Replacements in a minibinder designed against an Arm DNA-binding domain-containing protein

The target is an Arm DNA-binding domain-containing protein from Pseudomonadota, possibly represented here by a single domain.

Target sequence: MALTDIKVKTVKPKDKPYKLADGSGMYLLINTNGSKYWRMKYRFAGKEKMLSLGVYPDVTLADARQKRSEARKILAAGGDPGEAKKEEKIALQMSLKNTFEAIAREWHRSKADRWS

Starting binder sequence: DKKFRKLVKKIIKLLKDYLKEVKKAENVKYDDVEKFLDKLAKQVEKLDDKKIAKKVLKFAKKAFKKLRKQSDFKDLVIIVLKKMIKFFESMLQ

Modelled complex:
């Protein structure tokens, strides 16, 4: 049975981690400390794999379902959504690095106006 | 000046202390990171040359808001905090 926003919000931790399915291999993992993680089981090249989709509440049920859809699209195209996620992470880290370097360069140029 | 350097060192200490908290936490929520950045902004407002430092905070806040949906958000927060520390340390050189 598919999850609802109310169910996701209100589920409580138990003495062991447990899972609540939303279909197509996606589930919410409720940890003993109350943390709630979105995950998706999938198969690729004959292996069963797990994709982390994010942490509730910043990643909502709707967000998780969209991420599931995008991962299933990659699978249908013959790709591994786990590898696509790694590539996305590298690109994000590079973008962050480049932006901070640009700001640092701006600071050092502006510091030249205060040479004494 | 001595006041500027003292304030920058305080900002670095706040960042390093928060980085330790984030590394220890199982996960990180955007709201908690936002509260920290607002706290840091109060110290940045005291700097004589605050324009670029405010730009760093504005970028960090935008980045965290955009990145909060990423499954590895905690790791991205750590990366950004380390870059912020390096930036403020460079202000002391």
């Amino acid at each position: 049975m598919a999850l609802t926003d109310i169910k996701v919000k209100t589920v409580k931790p138990k003495d062991k981690p447990y899972k609540l399915a939303d279909g197509s291999g996606m589930y919410l993992l409720i940890n003993t400390n109350g943390s709630k993680y979105w995950r998706m089981k999938y198969r690729f090249a004959g292996k069963e794999k797990m994709l982390s989709l994010g942490v509730y509440p910043d990643v909502t049920l709707a967000d998780a379902r969209q991420k599931r859809s995008e991962a299933r699209k990659i699978l249908a195209a013959g790709g591994d959504p786990g590898e696509a996620k790694k590539e996305e992470k590298i690109a994000l880290q590079m973008s962050l690095k480049n932006t901070f370097e640009a700001i640092a360069r701006e600071w050092h140029r502006s510091k030249a106006d205060r040479w004494s | 000046d001595k006041k500027f350097r003292k304030l920058v060192k305080k900002i670095i200490k706040l960042l390093k202390d928060y980085l330790k908290e984030v590394k220890k936490a199982e996960n990180v929520k955007y709201d908690d990171v936002e509260k920290f950045l607002d706290k840091l902004a109060k110290q940045v407002e005291k700097l004589d040359d605050k324009k670029i430092a405010k730009k760093v905070l504005k970028f960090a806040k935008k980045a965290f808001k955009k990145l909060r949906k990423q499954s590895d958000f905690k790791d991205l927060v750590i990366i950004v905090l380390k870059k912020m520390i390096k930036f403020f340390e460079s202000m002391l050189q």

All structures and effects on binding described here, however plausible, are computed predictions and have not been measured.

Round 1 introduces p.Lys3Glu into the starting binder, and predicted binding is essentially unchanged. Position 3 lies in the binder's first helix, where neither lysine nor glutamate makes steady contact with the target. The charge reversal probably occurs too far from the interface to matter, and the starting design is retained.

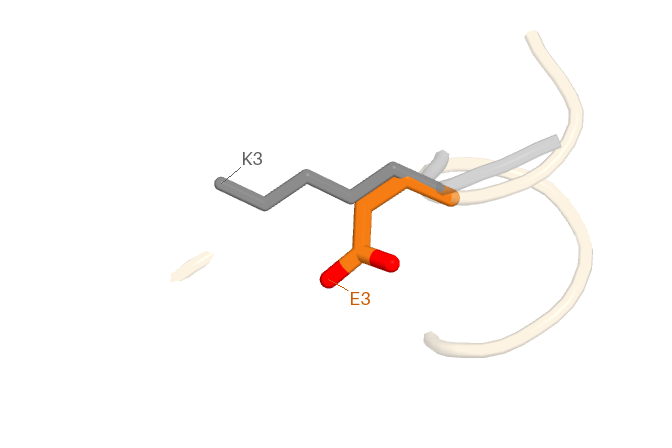
The binder's p.Lys3Glu site, with the old side chain in gray and the new one in orange; target residues, blue in these close-ups, are too distant to be drawn here. The close-ups each come from a single predicted structure, whose polar contacts are dashed; the discussion ignores those that don't recur across predictions.

In round 2, p.Glu26Tyr leaves the modelled interaction about as strong as before. The binder's Glu26 sits in a loop, hydrogen bonds to the target's Asn31, Asn33 and Tyr37, and rests against the last of these. Tyrosine gives up those bonds and only lies against Asn33. Either the bonds contribute little, as is common for polar groups that could equally bond to water, or small rearrangements elsewhere offset their loss. The replacement is not kept.

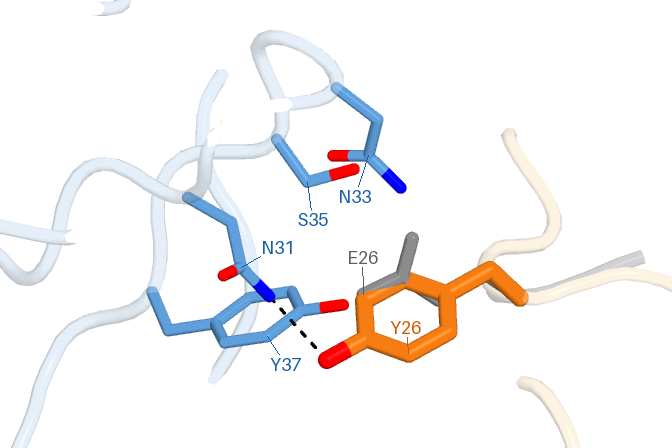
The binder's p.Glu26Tyr with target residues Asn31, Asn33, Ser35 and Tyr37.

Round 3 combines p.Lys55Tyr with p.Ser71Lys, and the variant is expected to be a far weaker binder. In the starting design, Lys55 on the binder's third helix forms a salt bridge with the target's Glu106. The binder's Ser71, in the loop after that helix, nestles against the target's Ser52 and Leu53 and hydrogen bonds to the Ser52 backbone and to Lys85. The variant cannot be placed reliably on the target, so its contacts are unknown. Tyrosine removes the charge needed for the salt bridge, while lysine brings a long, positive side chain toward the target's Lys85. Either could be responsible, and both are discarded.

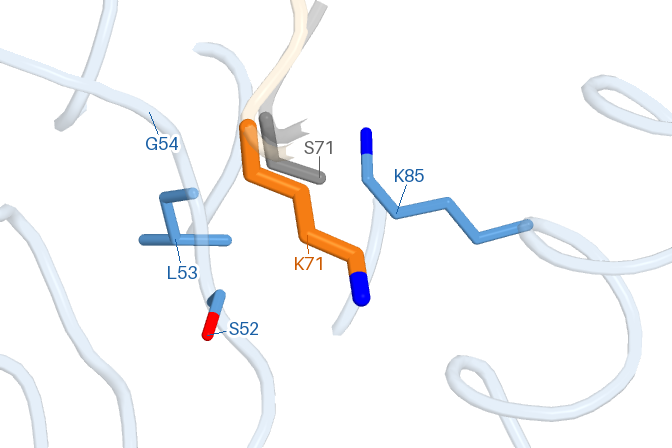
The binder's p.Ser71Lys with target residues Ser52, Leu53, Gly54 and Lys85.

The pair in round 4, p.Ser71Gly and p.Met91Lys, is predicted to diminish binding. Without the serine hydroxyl, the binder's position 71 loses its hydrogen bonds and only grazes the surrounding target residues. In the binder's fourth helix, Lys91 still lies against the target's Trp107, as methionine does, but places a charge beside that ring. The emptied serine site is a plausible cause, although the two effects cannot be separated. The starting design remains the best design so far.

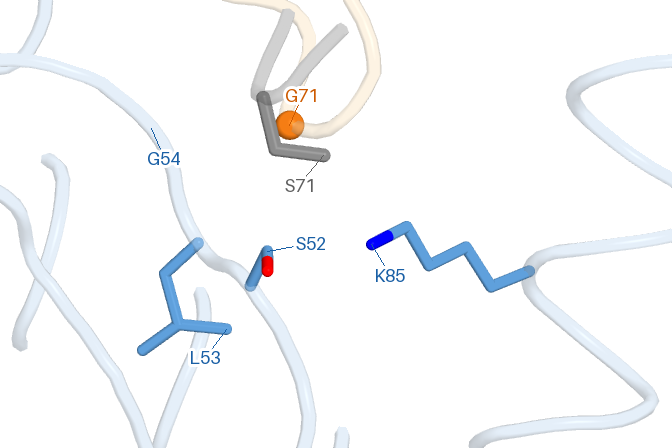
The binder's p.Ser71Gly with target residues Ser52, Leu53, Gly54 and Lys85.

With p.Glu26Gly and p.Phe73Lys in round 5, there is no appreciable change in predicted binding. The binder's Gly26 retains only a backbone hydrogen bond to the target's Tyr37. In the fourth helix, the binder's Phe73 has no lasting target contact, whereas Lys73 forms a salt bridge with the target's Asp58, as the binder's Arg68 now also does. Gains and losses may cancel, but the result agrees with round 2 in suggesting that the glutamate is dispensable. Neither replacement is carried forward.

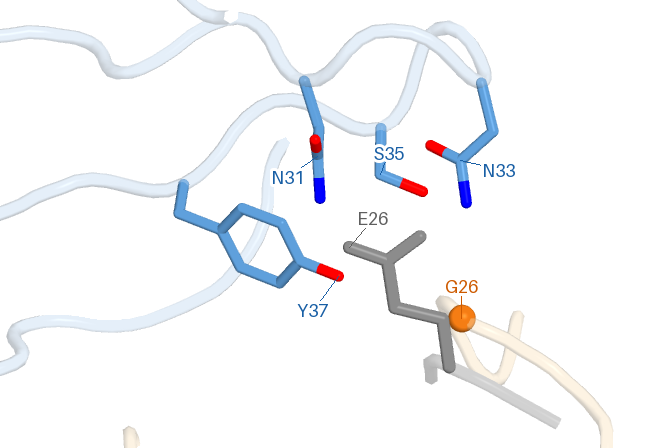
The binder's p.Glu26Gly with target residues Asn31, Asn33, Ser35 and Tyr37.

Round 6 tests p.Tyr30Arg together with p.Leu67Gln, and the modelled interaction gets weaker. Tyr30, in the binder's second helix, hydrogen bonds through its backbone to the target's Asp58; arginine scarcely reaches that residue despite its complementary charge. The binder's Leu67, late in the third helix, rests on the target's Leu92 and Leu96, and the polar glutamine holds neither contact. A lost backbone bond and a poorer match to a hydrophobic surface are both reasonable explanations. The pair is dropped.

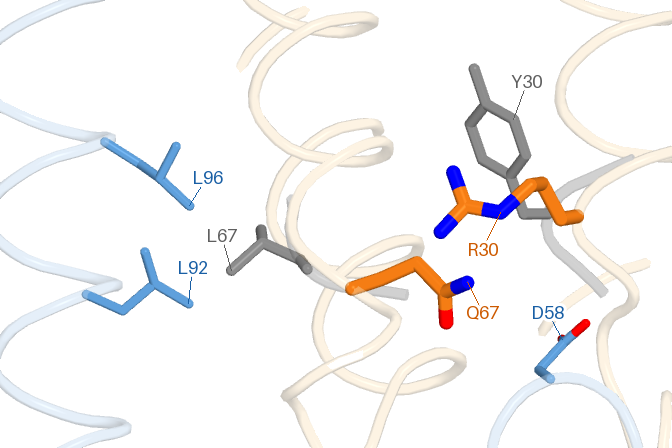
The binder's p.Leu67Gln and p.Tyr30Arg with target residues Asp58, Leu92 and Leu96.

Round 7 makes the replacement p.Gln70Arg, which is predicted to bind much more tightly. The binder's Gln70, in the loop between the third and fourth helices, lies against the target's Leu92. Arginine preserves this contact and adds a salt bridge to the target's Glu88, one helical turn away. It seems well suited to the site because its hydrocarbon stem can cover the leucine while its charged tip reaches the carboxylate. The gain comes despite a few lost contacts elsewhere, including that of the binder's Leu67 with the target's Leu96. This variant becomes the best design so far.

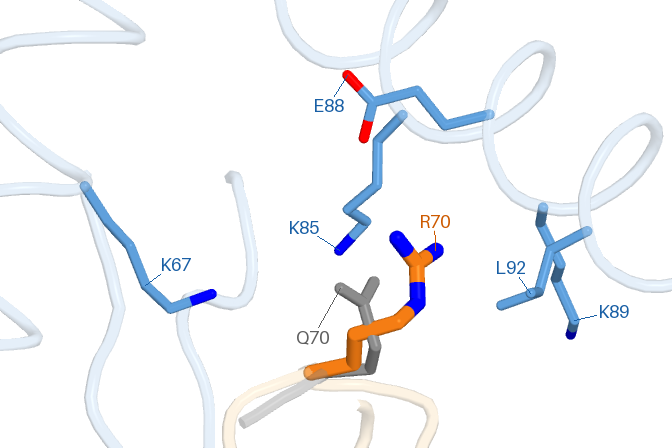
The binder's p.Gln70Arg with target residues Lys67, Lys85, Glu88, Lys89 and Leu92.

In round 8, p.Ser71Ile is added to the Arg70 design, and the modelled interaction gets much weaker. Isoleucine touches the target's Ser52, Gly54 and Lys85, but it no longer lies against Leu53 and cannot make the serine's hydrogen bond to Lys85. Because this replacement stands alone, it shows directly that the binder's position 71 is sensitive. Taken with the lysine and glycine variants, it suggests that the site needs a side chain that is both small and able to hydrogen bond. Serine is retained.

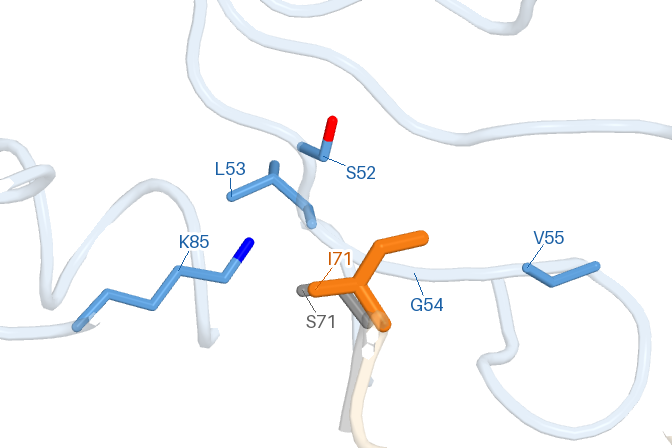
The binder's p.Ser71Ile with target residues Ser52, Leu53, Gly54, Val55 and Lys85.

Round 9 pairs p.Val56Ala with p.Lys83Asn, and together they are predicted to boost binding. Val56, in the binder's third helix, only brushes the target's Phe100 and Ile103, whereas the smaller alanine settles against Ile103. In the binder's fourth helix, Asn83 keeps the contacts that lysine makes with the target's Lys97 and Phe100. Alanine may let the helices sit closer, and asparagine may relieve repulsion from Lys97, but neither can be credited individually. Both join Arg70 in the best design so far.

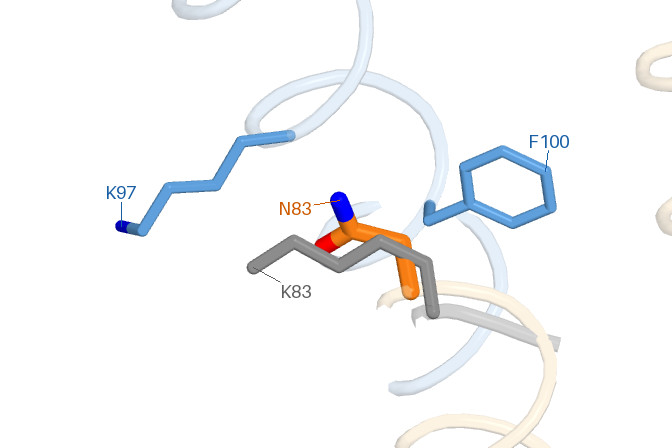
The binder's p.Lys83Asn with target residues Lys97 and Phe100.

Round 10 brings p.Phe59Tyr and p.Ile79Thr, and the variant is neither superior nor inferior by the score. The binder's Phe59, in the third helix, lies across the target's Leu96, Thr99 and Phe100. Tyrosine does the same and adds a hydrogen bond to Thr99. In the fourth helix, the binder's Thr79 keeps isoleucine's contact with the target's Gln93, hydrogen bonds to it and also touches Leu96. The new bonds may merely repay the cost of taking hydroxyl groups out of water. Neither replacement is adopted.

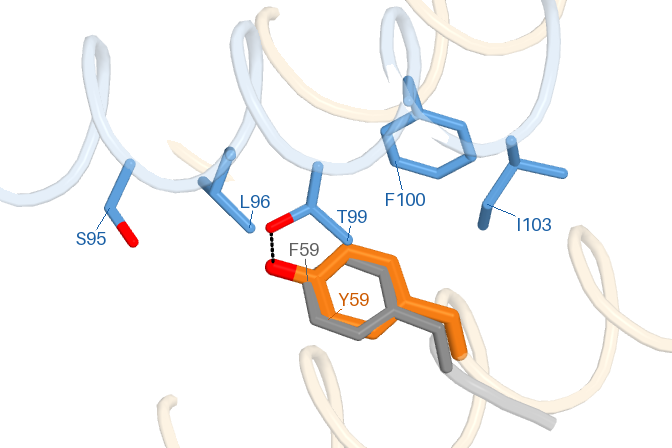
The binder's p.Phe59Tyr with target residues Ser95, Leu96, Thr99, Phe100 and Ile103.

The round 11 variant, p.Lys69Gly, is predicted to bind more weakly. The binder's Lys69, next to Arg70 in the same loop, forms a salt bridge with the target's Asp63 and hydrogen bonds to the Asp58 backbone, while its own backbone bonds to the target's Lys67. Glycine exchanges these for a bond between its backbone and that of the target's Val55. The binder's Glu26 also loses its hydrogen bonds, and new salt bridges from the binder's Arg68 and Asp72 evidently do not compensate. Lysine probably anchors this loop to an acidic patch, and it stays in place.

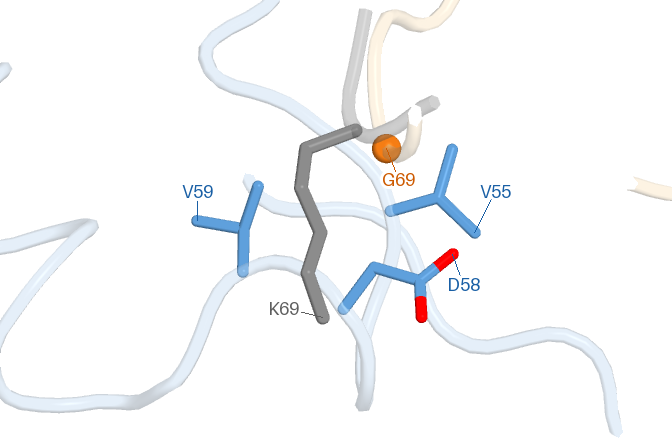
The binder's p.Lys69Gly, with the old binder laid onto the new pose and target residues Val55, Asp58 and Val59 shown.

In round 12, p.Asn27Ile accompanies p.Phe59Tyr, and predicted binding holds steady. The binder's Asn27, a loop residue, hydrogen bonds to the target's Ser35 and Tyr37 and touches Val55. Isoleucine lies against the same strand residues without hydrogen bonding, so nonpolar contact may substitute for the polar bonds. The binder's Tyr59 again bonds to the target's Thr99. The pair is not taken up.

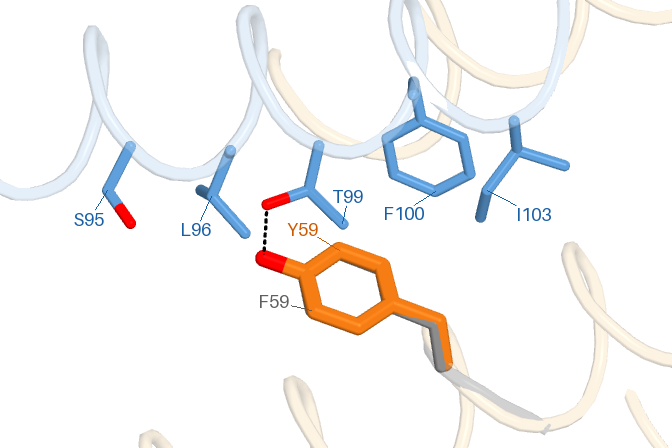
The binder's p.Phe59Tyr with target residues Ser95, Leu96, Thr99, Phe100 and Ile103.

Round 13 joins p.Asp1Ser to p.Phe59Tyr, giving a design expected to bind about as well as the best design so far. The binder's first residue has no stable target contact in either form. Tyr59 repeats its bond to the target's Thr99, while the binder's Ala56 and Asn83 lose touch with the target's Ile103 and Lys97, respectively. With its partner away from the interface, this is good evidence that tyrosine and phenylalanine are roughly equivalent here. Neither replacement is kept.

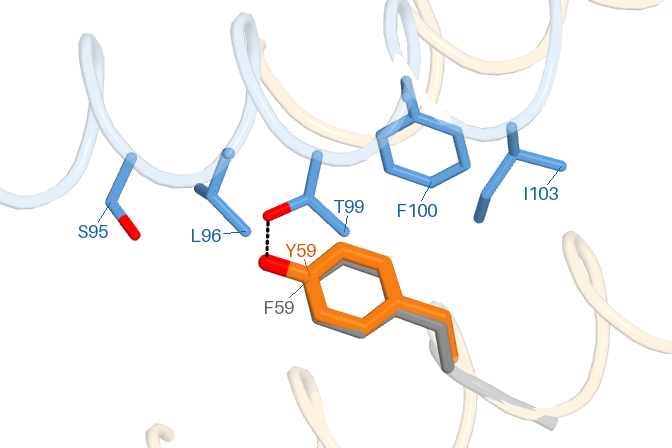
The binder's p.Phe59Tyr with target residues Ser95, Leu96, Thr99, Phe100 and Ile103.

The replacement in round 14, p.Asn83Gln, makes no real difference to the modelled interaction. The binder's Gln83 is longer by a methylene group but meets the same target residues, Lys97 and Phe100. The site appears to accept a neutral amide of either length, and asparagine is retained.

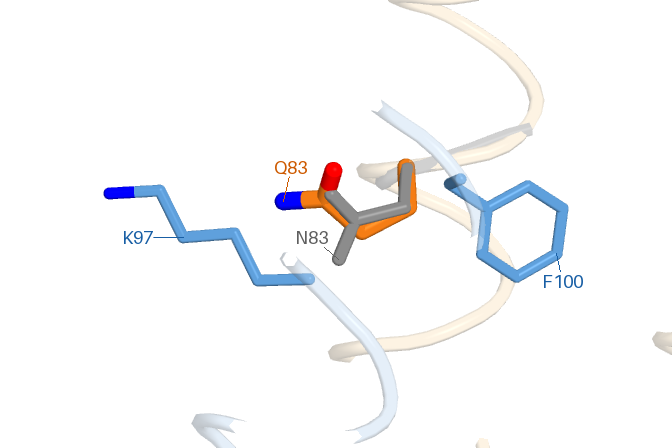
The binder's p.Asn83Gln with target residues Lys97 and Phe100.

Round 15 combines p.Phe59Tyr with p.Leu67Ala, and predicted binding stays level. The binder's Tyr59 behaves as before, and shortening Leu67 removes its remaining contact, with the target's Leu92. That contact seems expendable, perhaps because the binder's Arg70 also covers Leu92. This casts some doubt on lost leucine packing as the cause of the round 6 result, although both the substitute and the background differ. The best design so far is unchanged.

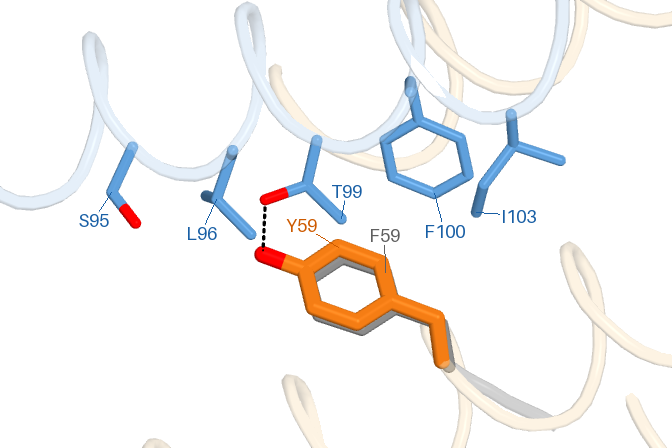
The binder's p.Phe59Tyr with target residues Ser95, Leu96, Thr99, Phe100 and Ile103.

In round 16, p.Glu26Asp and p.Lys82Glu yield a comparable modelled interaction. The binder's shorter Asp26 still hydrogen bonds to the target's Asn33 but no longer reaches Asn31 or Tyr37. Position 82, in the binder's fourth helix, makes no persistent target contact with either charge. As with tyrosine and glycine at position 26, the lost bonds appear to cost little. The pair is set aside.

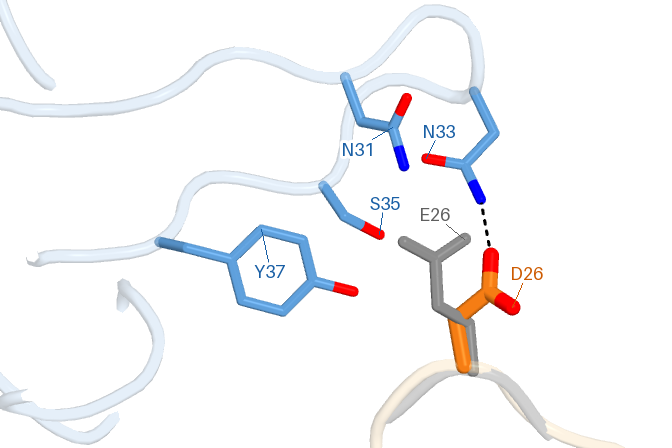
The binder's p.Glu26Asp with target residues Asn31, Asn33, Ser35 and Tyr37.

Round 17 applies p.Asp1Ser and p.Leu67Ala, and the variant is expected to be neither a stronger nor a weaker binder. The binder's Ser1 stays clear of the target, and Ala67 again gives up the contact with the target's Leu92. Since tyrosine is absent from position 59 this time, its extra bond is unlikely to have masked a penalty for alanine in round 15. Neither replacement is retained.

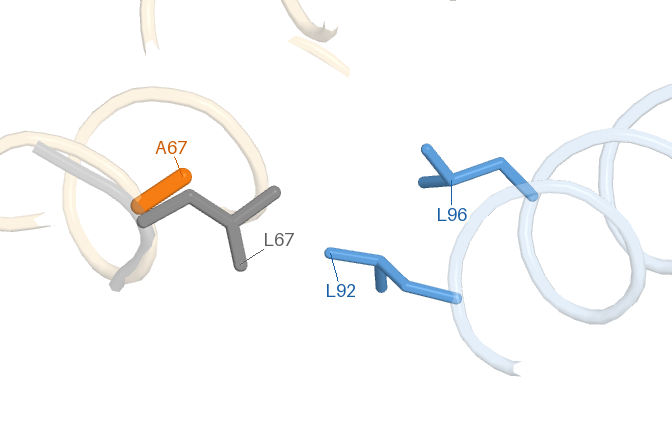
The binder's p.Leu67Ala with target residues Leu92 and Leu96.

The best design overall is that of round 9, carrying p.Val56Ala, p.Gln70Arg and p.Lys83Asn. It is predicted to bind far more tightly than the starting design, and its interface is modelled with confidence.

Final binder sequence: DKKFRKLVKKIIKLLKDYLKEVKKAENVKYDDVEKFLDKLAKQVEKLDDKKIAKKALKFAKKAFKKLRKRSDFKDLVIIVLKNMIKFFESMLQ

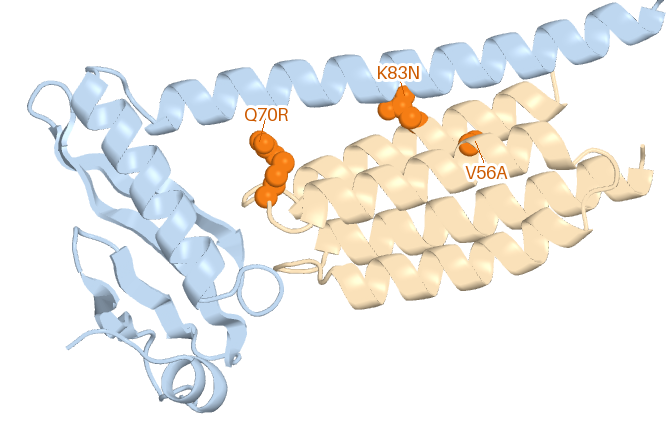
The whole final complex, with the target in pale blue, the binder in pale orange and the side chains that differ from the start as orange spheres.

The predictions favor, above all, a particular run of side chains in the loop between the binder's third and fourth helices: lysine at 69 to meet the target's Asp63 and the Asp58 backbone, arginine at 70 to span Leu92 and Glu88, and serine at 71 to fit between Ser52, Leu53 and Lys85. They argue against removing the side chain at 69 or placing a bulky residue at 71, and probably against glycine at 71 too.

Along the target's helical surface from Leu96 to Trp107, the favored design presents largely hydrophobic residues, including the binder's Ile52, Val80, Met84 and Phe87, which are not varied here, and an aromatic ring at 59, where phenylalanine and tyrosine serve equally. Alanine at binder position 56 is favored jointly with a neutral amide at 83, opposite the target's Lys97. The binder's Tyr30, Lys55 and Met91 are prudent to keep, although each is replaced only as part of an unfavorable pair. Binder positions 1, 3, 26, 27, 73, 79 and 82 tolerate the replacements tried, as 67 does alanine, and added hydrogen bonds at 59 and 79 bring no predicted gain.